Q: Thymidylate kinase has a lone tryptophan, and it lies in the site approached by this 75-residue minibinder. The enzyme, from Pseudomonadota, is the target.

Target sequence: MARTRYIIVLGPDGSGKTTVADQLAHTLDIEGHSVKRLNFSFGILPSISTILGRTSRSQKPEGTRNAGMVKPLSVSRASLLACWYGLDHMLGHVYLKFCPRNEIIIFARSYHDFLYQRAYINLPRIIPLLFIAFGPKPDLLTTPLRDPSVIHAQKPELTDVEIKQQYARISKRMHRYRYFSSVDATRGIKQTVLSLRALLKL

Starting binder: MSPHSRFDRFRRRVSRLVLDLIRTLLGDELLALLAEFFRDDGDDGTYAFLDMNYNDDDDDDGDNAYQYYRRRRRR

Predicted complex (target, then binder):
């Protein structure tokens, strides 16, 4: 019954994952907890953009622009990214060892994105599965559940088919992890964050 | 300074050292080949997601209050 320290919020574009992670972090900060808010990686290894000197084009568009229009990466490109960021993910054990026990780490997105995101549908699943198996285990891996048709109505560039497929991949591939639990996000941000807060052991 | 803040500084130093090592070992020619490997080959404007720390999910929480990222800051 270890104290909750390491939380991952993931989900399709339009699911509210970033907003939920930010609001959960804010709620815990107000309660007096020490919170570290991270995006995707622990950042021990330099990003591929940094290695290549591409600072301006690693910046993706104004939030939702790229979601429904993303072309899947080739097998080779996706594999190289998954291996490089997989090494960073495994080094997360070092990050967590030196992180104070009372600090709560909240990710919006994580290495687990390689299992469900559209950009990586050509990626051989064995690659991310191995790096996740040897990586640090979150205390909670969650996804906010929203109706794909509602998301599509709010963001027409995101097709409900693509959103539904991403949710299906999340459900299918995260089900193996005992720390995975989806949360109802149909009643707005406050209720979603309250539901997640109730799952934490602080 | 908290232990976590010291670790963040150490982490950035490690990342920089790894970066310098990679650039030294590969050299300009291999780095150019790697850059070409990740270059968008003209199919579309899709970026290869090379920097996975960017926040591309500016999601609505269902309140319909989010319009601030709809407008582009082009001048």
């Amino acid at each position: 019954m270890a104290r909750t320290r390491y939380i991952i919020v993931l989900g399709p574009d339009g699911s509210g994952k970033t907003t939920v992670a930010d609001q959960l972090a804010h709620t815990l900060d107000i309660e007096g907890h020490s919170v570290k808010r991270l995006n995707f990686s622990f950042g021990i290894l330099p990003s591929i953009s940094t290695i290549l000197g591409r600072t301006s084009r690693s910046q993706k568009p104004e939030g939702t622009r790229n979601a429904g229009m993303v072309k899947p990466l080739s097998v080779s490109r996706a594999s190289l990214l998954a291996c490089w960021y997989g090494l960073d993910h495994m080094l997360g054990h070092v990050y967590l060892k030196f992180c104070p026990r009372n600090e709560i780490i909240i990710f919006a997105r994580s290495y687990h994105d390689f299992l469900y995101q559209r950009a990586y549908i050509n990626l051989p699943r064995i690659i991310p599965l191995l790096f996740i198996a040897f990586g640090p285990k979150p205390d909670l891996l969650t996804t906010p559940l929203r109706d794909p048709s509602v998301i599509h109505a709010q963001k027409p560039e995101l097709t409900d088919v693509e959103i539904k497929q991403q949710y299906a991949r999340i459900s299918k591939r995260m089900h193996r992890y005992r720390y995975f639990s989806s949360v109802d996000a149909t009643r707005g941000i406050k209720q979603t964050v309250l539901s997640l807060r109730a799952l934490l052991k602080l | 300074m908290s232990p976590h803040s010291r670790f963040d500084r150490f982490r950035r130093r490690v990342s920089r050292l790894v970066l310098d090592l990679i650039r030294t070992l590969l050299g300009d020619e291999l780095l150019a080949l790697l850059a070409e490997f990740f270059r968008d080959d003209g199919d579309d404007g899709t970026y290869a997601f090379l920097d996975m720390n960017y926040n591309d999910d500016d999601d609505d929480d269902g309140d319909n209050a989010y319009q601030y990222y709809r407008r582009r800051r082009r001048r």

How are mutations assessed?

A: Structures, and whether binding rises, falls or holds, are all computed rather than measured. Mutated residues are the binder's, and the residues they touch are the target's.

Q: The first trial is V14F+D40P+A48D. Val14 grazes target Ile44, while Asp40 and Ala48 make no lasting contact. Is this a predicted gain-of-binding variant?

A: Yes, it gains, becoming the current lead. Phe14 rests against Ile44, and Asp48 forms a salt bridge with Lys60. Added nonpolar burial and charge pairing may both help.

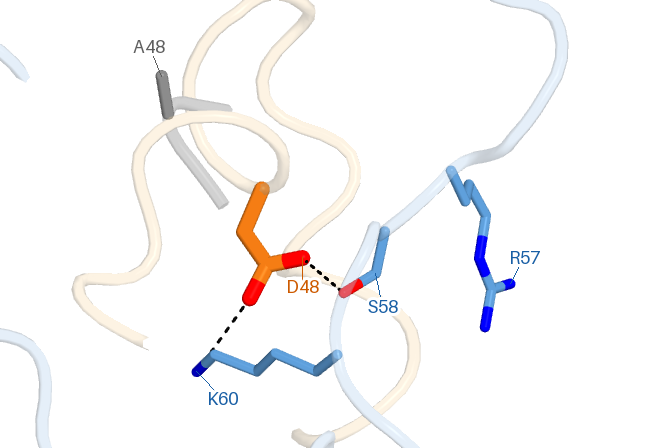
A48D near target Arg57, Ser58 and Lys60, old binder overlaid on the new pose, with the old side chain gray, the new orange and target residues blue. In every panel, a dashed line is a polar contact in that particular model; the text follows the consensus of the predictions, so the two can differ.

Q: In F7I+L34P+D48A+D58L, Phe7 lies against Tyr95, Phe98 and Cys99, Leu34 against Leu52, Asp48 pairs with Lys60, and Asp58 brushes Lys155. Is modelled affinity enhanced over the current lead?

A: No, it is greatly diminished, and no reliable pose emerges. Proline may disrupt the binder's second helix, and isoleucine may fit the target's aromatic patch poorly.

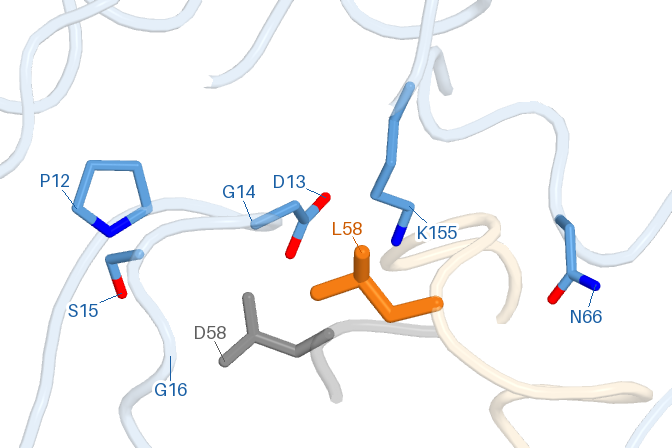
D58L overlaid on the earlier pose, near target Asp13, Gly16 and Lys155.

Q: Take H4S+M52E+D57F+Y68R. His4 hydrogen-bonds to Glu103, Met52 meets Phe40 and Tyr120, Asp57 skims Lys155, and Tyr68 bonds to His26. Is this predicted to benefit engagement?

A: No, it is inconsequential. In a shifted pose, Ser4 bonds to Lys36 and Glu103 and Phe57 reaches Lys36 and Leu38, perhaps offsetting contacts surrendered at 52 and 68.

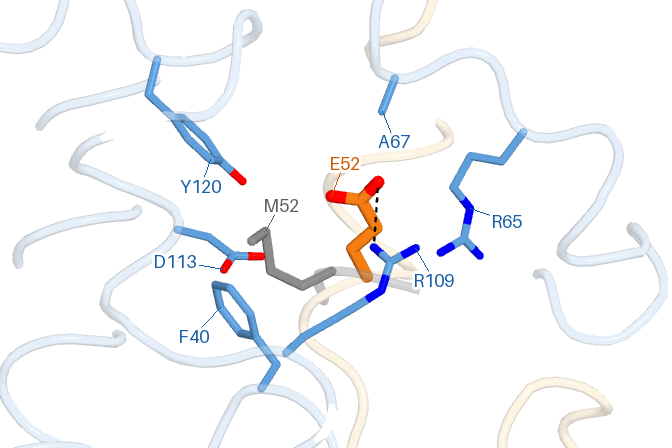
M52E with target Phe40, Arg65 and Tyr120.

Q: Next is R11Q+L19F+A35L+D48Y. Arg11 bonds to Gly43's backbone and lies along Ile44 and Tyr95. Leu19 covers Pro46, Thr50 and Ile51, Ala35's backbone bonds to Arg54, and Asp48 pairs with Lys60. Is a binding gain expected?

A: No, a loss. Gln11 keeps the backbone bond but leaves Ile44, Phe19 keeps leucine's partners, and Tyr48 trades the salt bridge for packing. Arginine's longer reach may matter at 11.

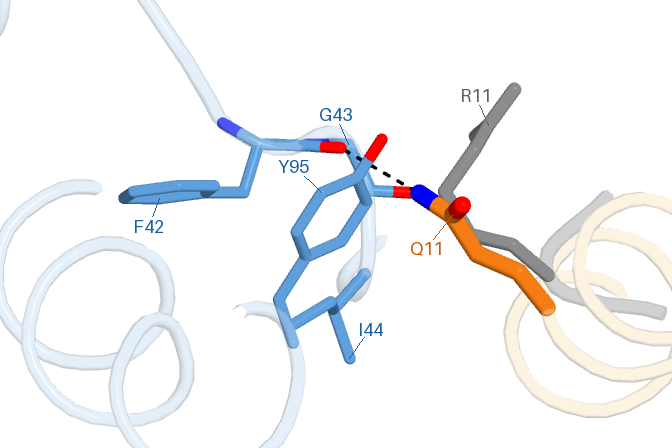
R11Q with target Phe42, Gly43, Ile44 and Tyr95.

Q: With S15R+L19R+Y66F, Ser15 skims the Gly43–Pro46 loop, Leu19 covers Pro46, Thr50 and Ile51, and Tyr66 grazes Thr19. Is computed affinity enhanced?

A: No, comparable. The pose shifts, Arg15 bonds to Gly43's backbone, and Arg19 retains Pro46 and Thr50. Arginine's hydrocarbon stem can apparently stand in for leucine.

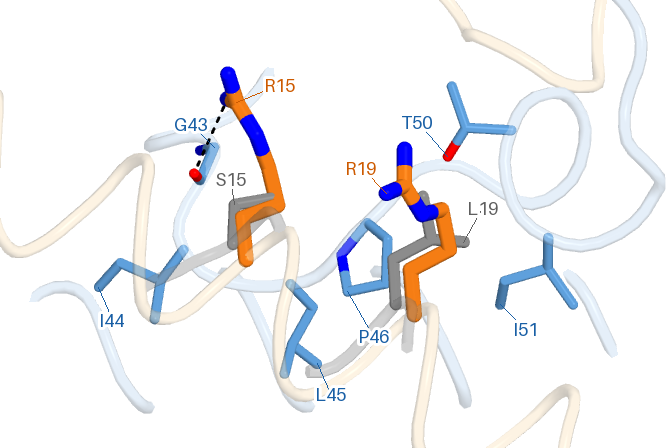
S15R and L19R along target Gly43, Pro46, Thr50 and Ile51.

Q: Consider D8N+V18I+I22A+Y47F. Asp8 pairs with Lys36, Val18 touches Leu45 and Pro46, Ile22 meets Ile51 and Trp84, and Tyr47 bonds to Arg54. Is this beneficial in the model?

A: No, detrimental. Ile18 keeps valine's partners and Phe47 moves to Arg65 and Val70 in a shifted pose. Asn8 loses the salt bridge and Ala22 falls short of the tryptophan patch, both plausible costs.

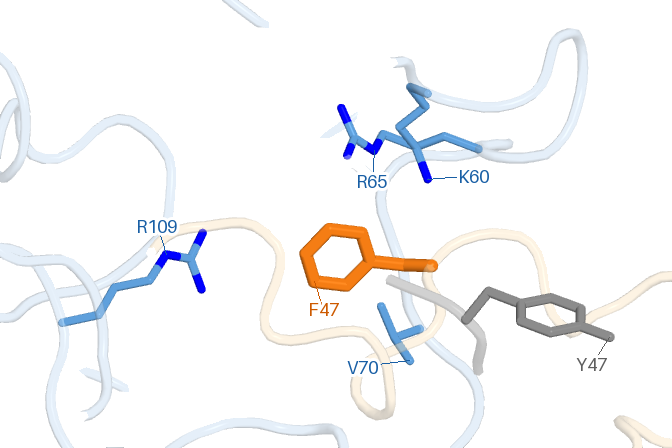
Y47F, old binder overlaid on the new pose, with target Lys60, Arg65 and Val70.

Q: In S15Q+A35T+F37A+N53Y, Ser15 skims the Gly43 loop, Ala35 bonds to Arg54, Phe37 sits against Ser76, Arg77 and Leu80, and Asn53 has no lasting partner. Is binding predicted to rise?

A: No, it falls. Gln15 bonds to the Gly43 and Leu45 backbones, but Thr35 loses Arg54 and Ala37 keeps only its backbone bond to Arg77. Losing the ring probably leaves that target helix poorly covered.

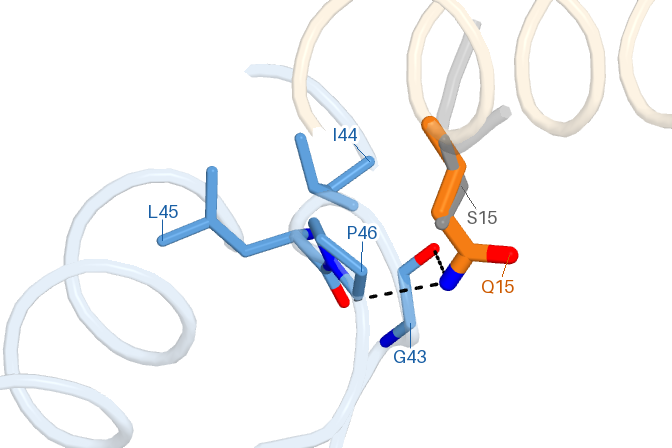
S15Q beside target Gly43, Ile44, Leu45 and Pro46.

Q: What about R11Y+R23Y+F37W+T46W? Arg11 bonds to Gly43, Arg23 to the Thr50 and Ile51 backbones, Phe37 covers Ser76, Arg77 and Leu80, and Thr46 brushes Leu73. Is modelled affinity enhanced?

A: No, diminished. Tyr23 and Trp37 keep their predecessors' partners, but Tyr11 loses Gly43. That loss, or a pose shift possibly forced by the bulky rings, could be responsible.

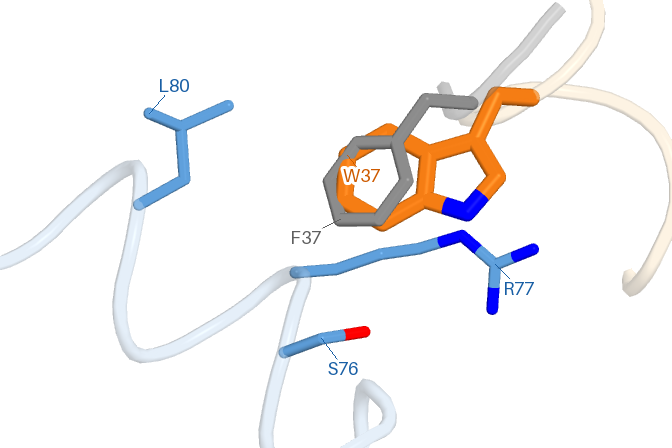
F37W against target Ser76, Arg77 and Leu80.

Q: For G45Y+N55S+D58N+Y68L, Gly45 has no stable contact, Asn55 bonds to Thr18, Asp58 grazes Lys155, and Tyr68 bonds to His26. Is a benefit predicted?

A: No, the change is inconsequential. Tyr45 reaches Arg65 and Val70 and Asn58's backbone bonds to Lys155, while the Thr18 and His26 bonds disappear. Gains and losses may cancel.

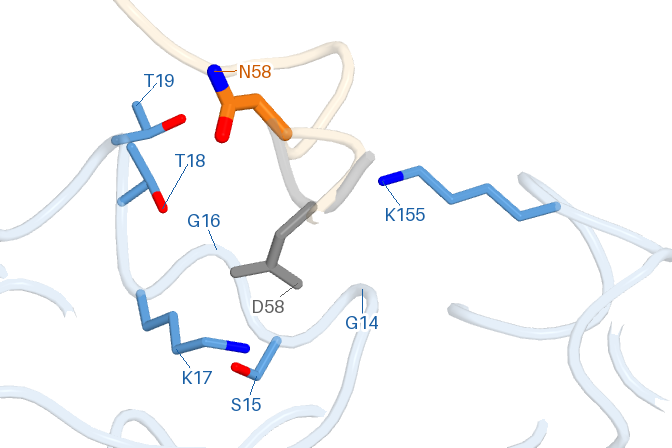
D58N near target Gly16, Lys17, Thr18 and Lys155.

Q: In L19F+L31M+D43Q+D51S, Leu19 covers Pro46, Thr50 and Ile51, Leu31 grazes Ile51 and Leu52, Asp43 lacks a steady partner, and Asp51 skims Ser49. Does it gain predicted binding?

A: No, it loses. Phe19 keeps the same partners, Met31 settles on Ile51, and the pose shifts. The contacts give no clear explanation, though L19F again accompanies a decline.

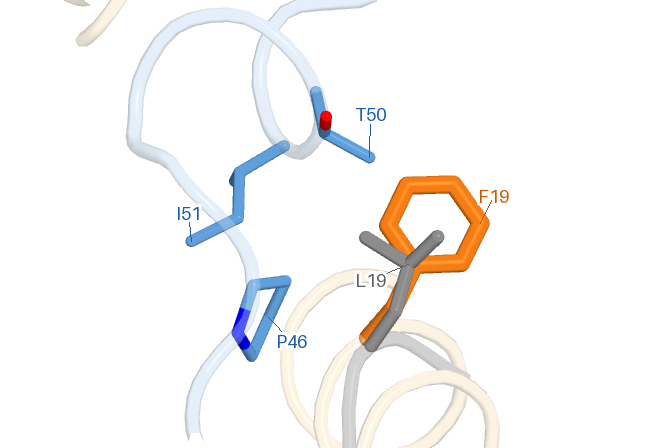
L19F over target Pro46, Thr50 and Ile51.

Q: Take Y47D+D48E+D58N+A65F. Tyr47 touches Arg54, Ser58 and Gln59, Asp48 pairs with Lys60, Asp58 brushes Lys155, and Ala65 has no partner. Is expected affinity enhanced?

A: No, comparable. Asp47 and Glu48 abandon the old contacts, while Asn58 bonds to Lys155 and Phe65 finds Gln23. The Lys60 salt bridge seems replaceable.

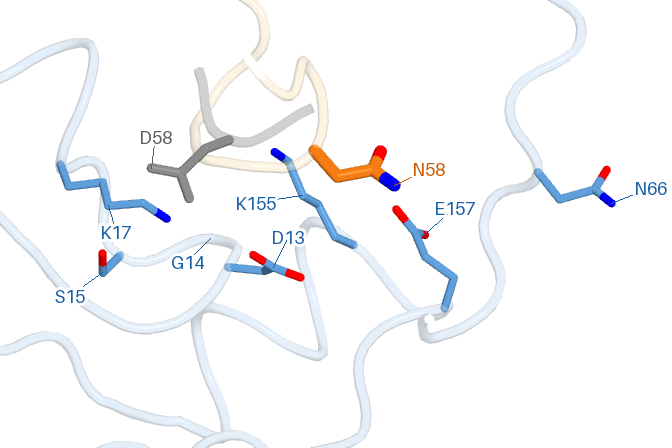
D58N with target Asp13, Lys17 and Lys155.

Q: With H4V+D48Y+D58Y, His4 touches Pro100 and Glu103, Asp48 pairs with Lys60, and Asp58 grazes Lys155. Is this computed to be beneficial?

A: No, inconsequential. Val4 loses contact, Tyr48 lies against Lys60 and Pro61, and Tyr58 reaches Arg65. His4 looks dispensable, and D48Y alone probably does not explain the fourth trial's decline.

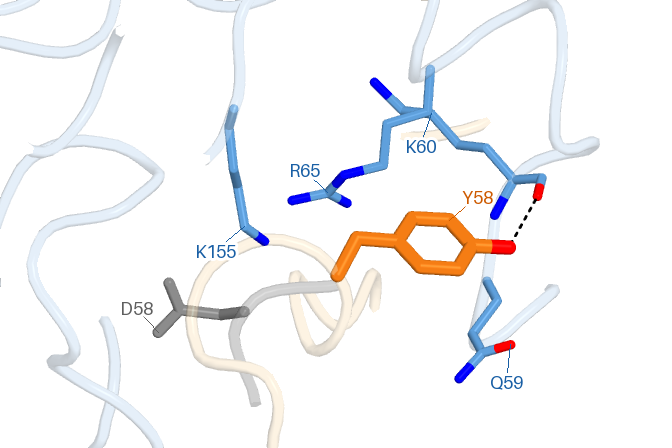
D58Y, old binder overlaid on the new pose, with target Lys60, Arg65 and Lys155.

Q: Next is S15N+Y47L+N53M+Y66F. Ser15 skims the Gly43 loop, Tyr47 bonds to Arg54, Asn53 has no lasting contact, and Tyr66 grazes Thr19. Is this a predicted gain-of-binding variant?

A: Yes, and it becomes the current lead. Asn15 bonds to the Gly43 and Leu45 backbones, Leu47 rests on Arg54, and Met53 meets Phe40. As the pose shifts, binder Asp48 and Asp51 form salt bridges with Arg54. Gln15 made similar bonds in a declining variant, so the gain may be collective.

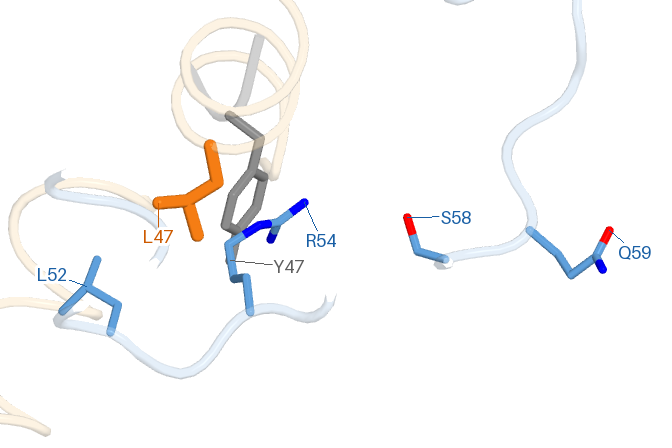
Y47L beside target Leu52, Arg54, Ser58 and Gln59.

Q: In N15Y+A35Y+D63Y, Asn15 holds those backbone bonds, Ala35 touches Leu52, and Asp63 brushes Gly188. Is modelled affinity enhanced?

A: No, diminished. Tyr15 bonds to Thr50 instead, Tyr35 hardly reaches Leu52, and Tyr63 finds Thr19 and Ile189. The rings at 15 and 35 may fit less well than the compact originals.

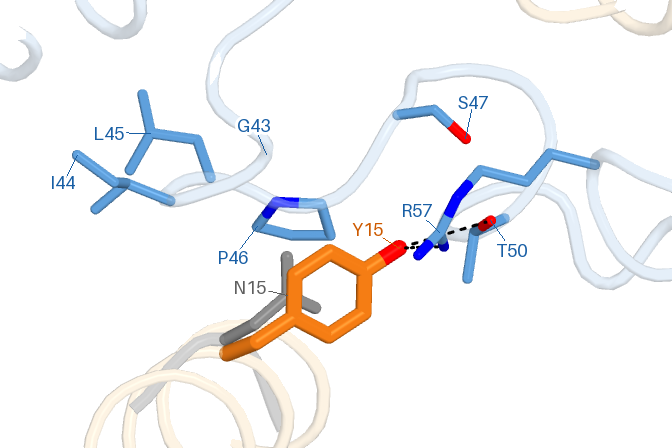
N15Y with target Gly43, Leu45, Pro46 and Thr50.

Q: Consider L19R+F38L+T46L+M52E. Leu19 covers Pro46, Thr50 and Ile51, Phe38 meets Ile48, Arg77, Leu80 and Leu81, Thr46 touches Leu73, and Met52 touches Arg65. Is this predicted to benefit engagement?

A: Yes, it is beneficial and becomes the current lead. Arg19 keeps Pro46 and Thr50, while Leu38 makes only glancing contact. Leu46 may suit nonpolar Leu73 better, and Glu52 brings negative charge beside Arg65. L19R and M52E appeared earlier in neutral variants, so credit remains uncertain.

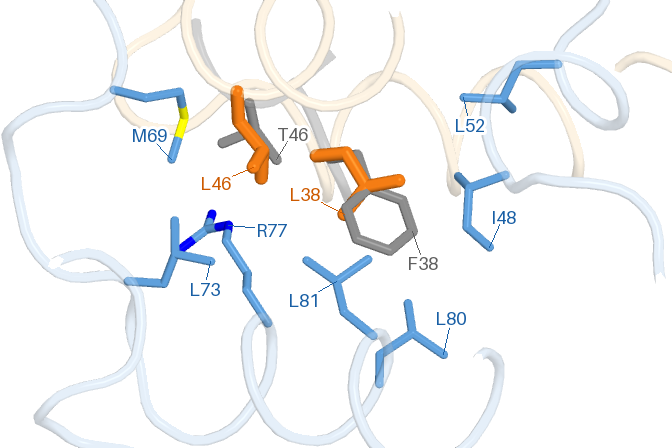
F38L and T46L among target Ile48, Leu73, Arg77 and Leu80.

Q: For I22T+L31F+F37K+D57N, Ile22 meets Ile51 and Trp84, Leu31 grazes Ile51 and Leu52, Phe37 covers Ser76, Arg77 and Leu80, and Asp57 has no partner. Is a binding gain expected?

A: No, a large loss, with no dependable pose. Likely causes are the more polar side chains at nonpolar contacts 22 and 37, and lysine's positive charge near Arg77.

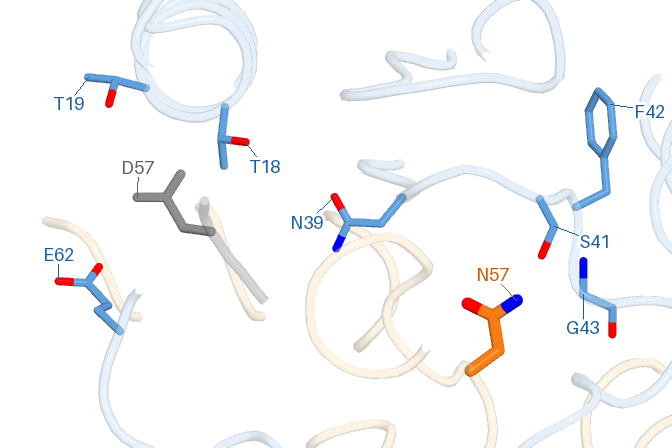
D57N overlaid on the earlier pose, near target Thr18, Asn39 and Ser41.

Q: In V18L+L31Y+P40R+F49Y, Val18 touches Pro46, Leu31 grazes Leu52, Pro40 rests on Arg77, and Phe49 skims Tyr120. Is computed affinity enhanced?

A: No, greatly diminished. Leu18 keeps Pro46, Tyr31 bonds to Leu52's backbone, and Tyr49 reaches Ala67 and Val70. Arg40 scarcely touches Arg77, possibly through repulsion, but the contacts hardly explain so large a drop.

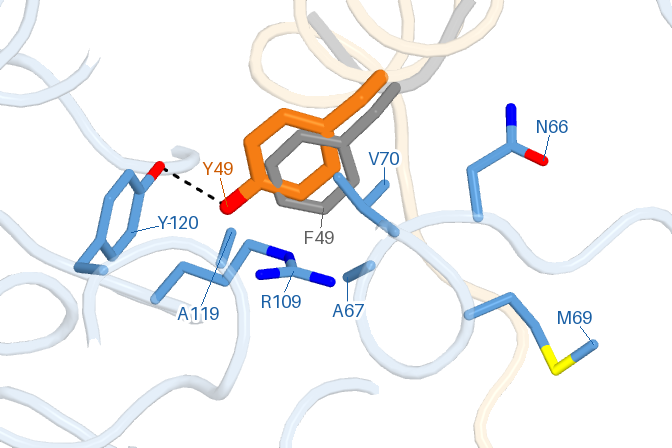
F49Y with target Ala67, Val70 and Tyr120.

Q: Which design is best overall?

A: The one combining the first, thirteenth and fifteenth trials. It is predicted to bind far better than the start, with a confidently modelled interface.

Final binder: MSPHSRFDRFRRRFNRLVRDLIRTLLGDELLALLAEFLRPDGDDGLLDFLDEMYNDDDDDDGDNAFQYYRRRRRR

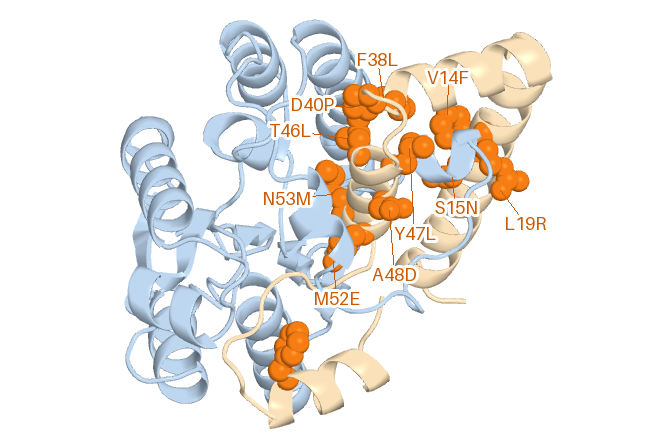
The final complex, target pale blue and binder pale orange, with side chains that differ from the start as orange spheres.

Q: What does this target want from a binder?

A: The predictions favor nonpolar side chains on its nonpolar patches: binder Phe7 on Tyr95 and Phe98, Phe14 on Ile44, Val18 on Pro46, Ile22 on Ile51 and Trp84, Leu34 on Leu52, Phe37 on Leu80, Leu46 on Leu73 and Met53 on Phe40. They favor hydrogen-bond donors, binder Arg11 and Asn15, along the exposed backbone around Gly43. Acidic residues suit the basic surface, with binder Asp8 at Lys36, Asp48 and Asp51 at Arg54, and Glu52 near Arg65. Binder positions 4, 58 and 68 look tolerant.

They disfavor shrinking 22 or 37, replacing Arg11, enlarging 31 or 35, phenylalanine at 19, proline in the second helix and positive charge near target Arg77. Every trial combines mutations, so each preference is an inference.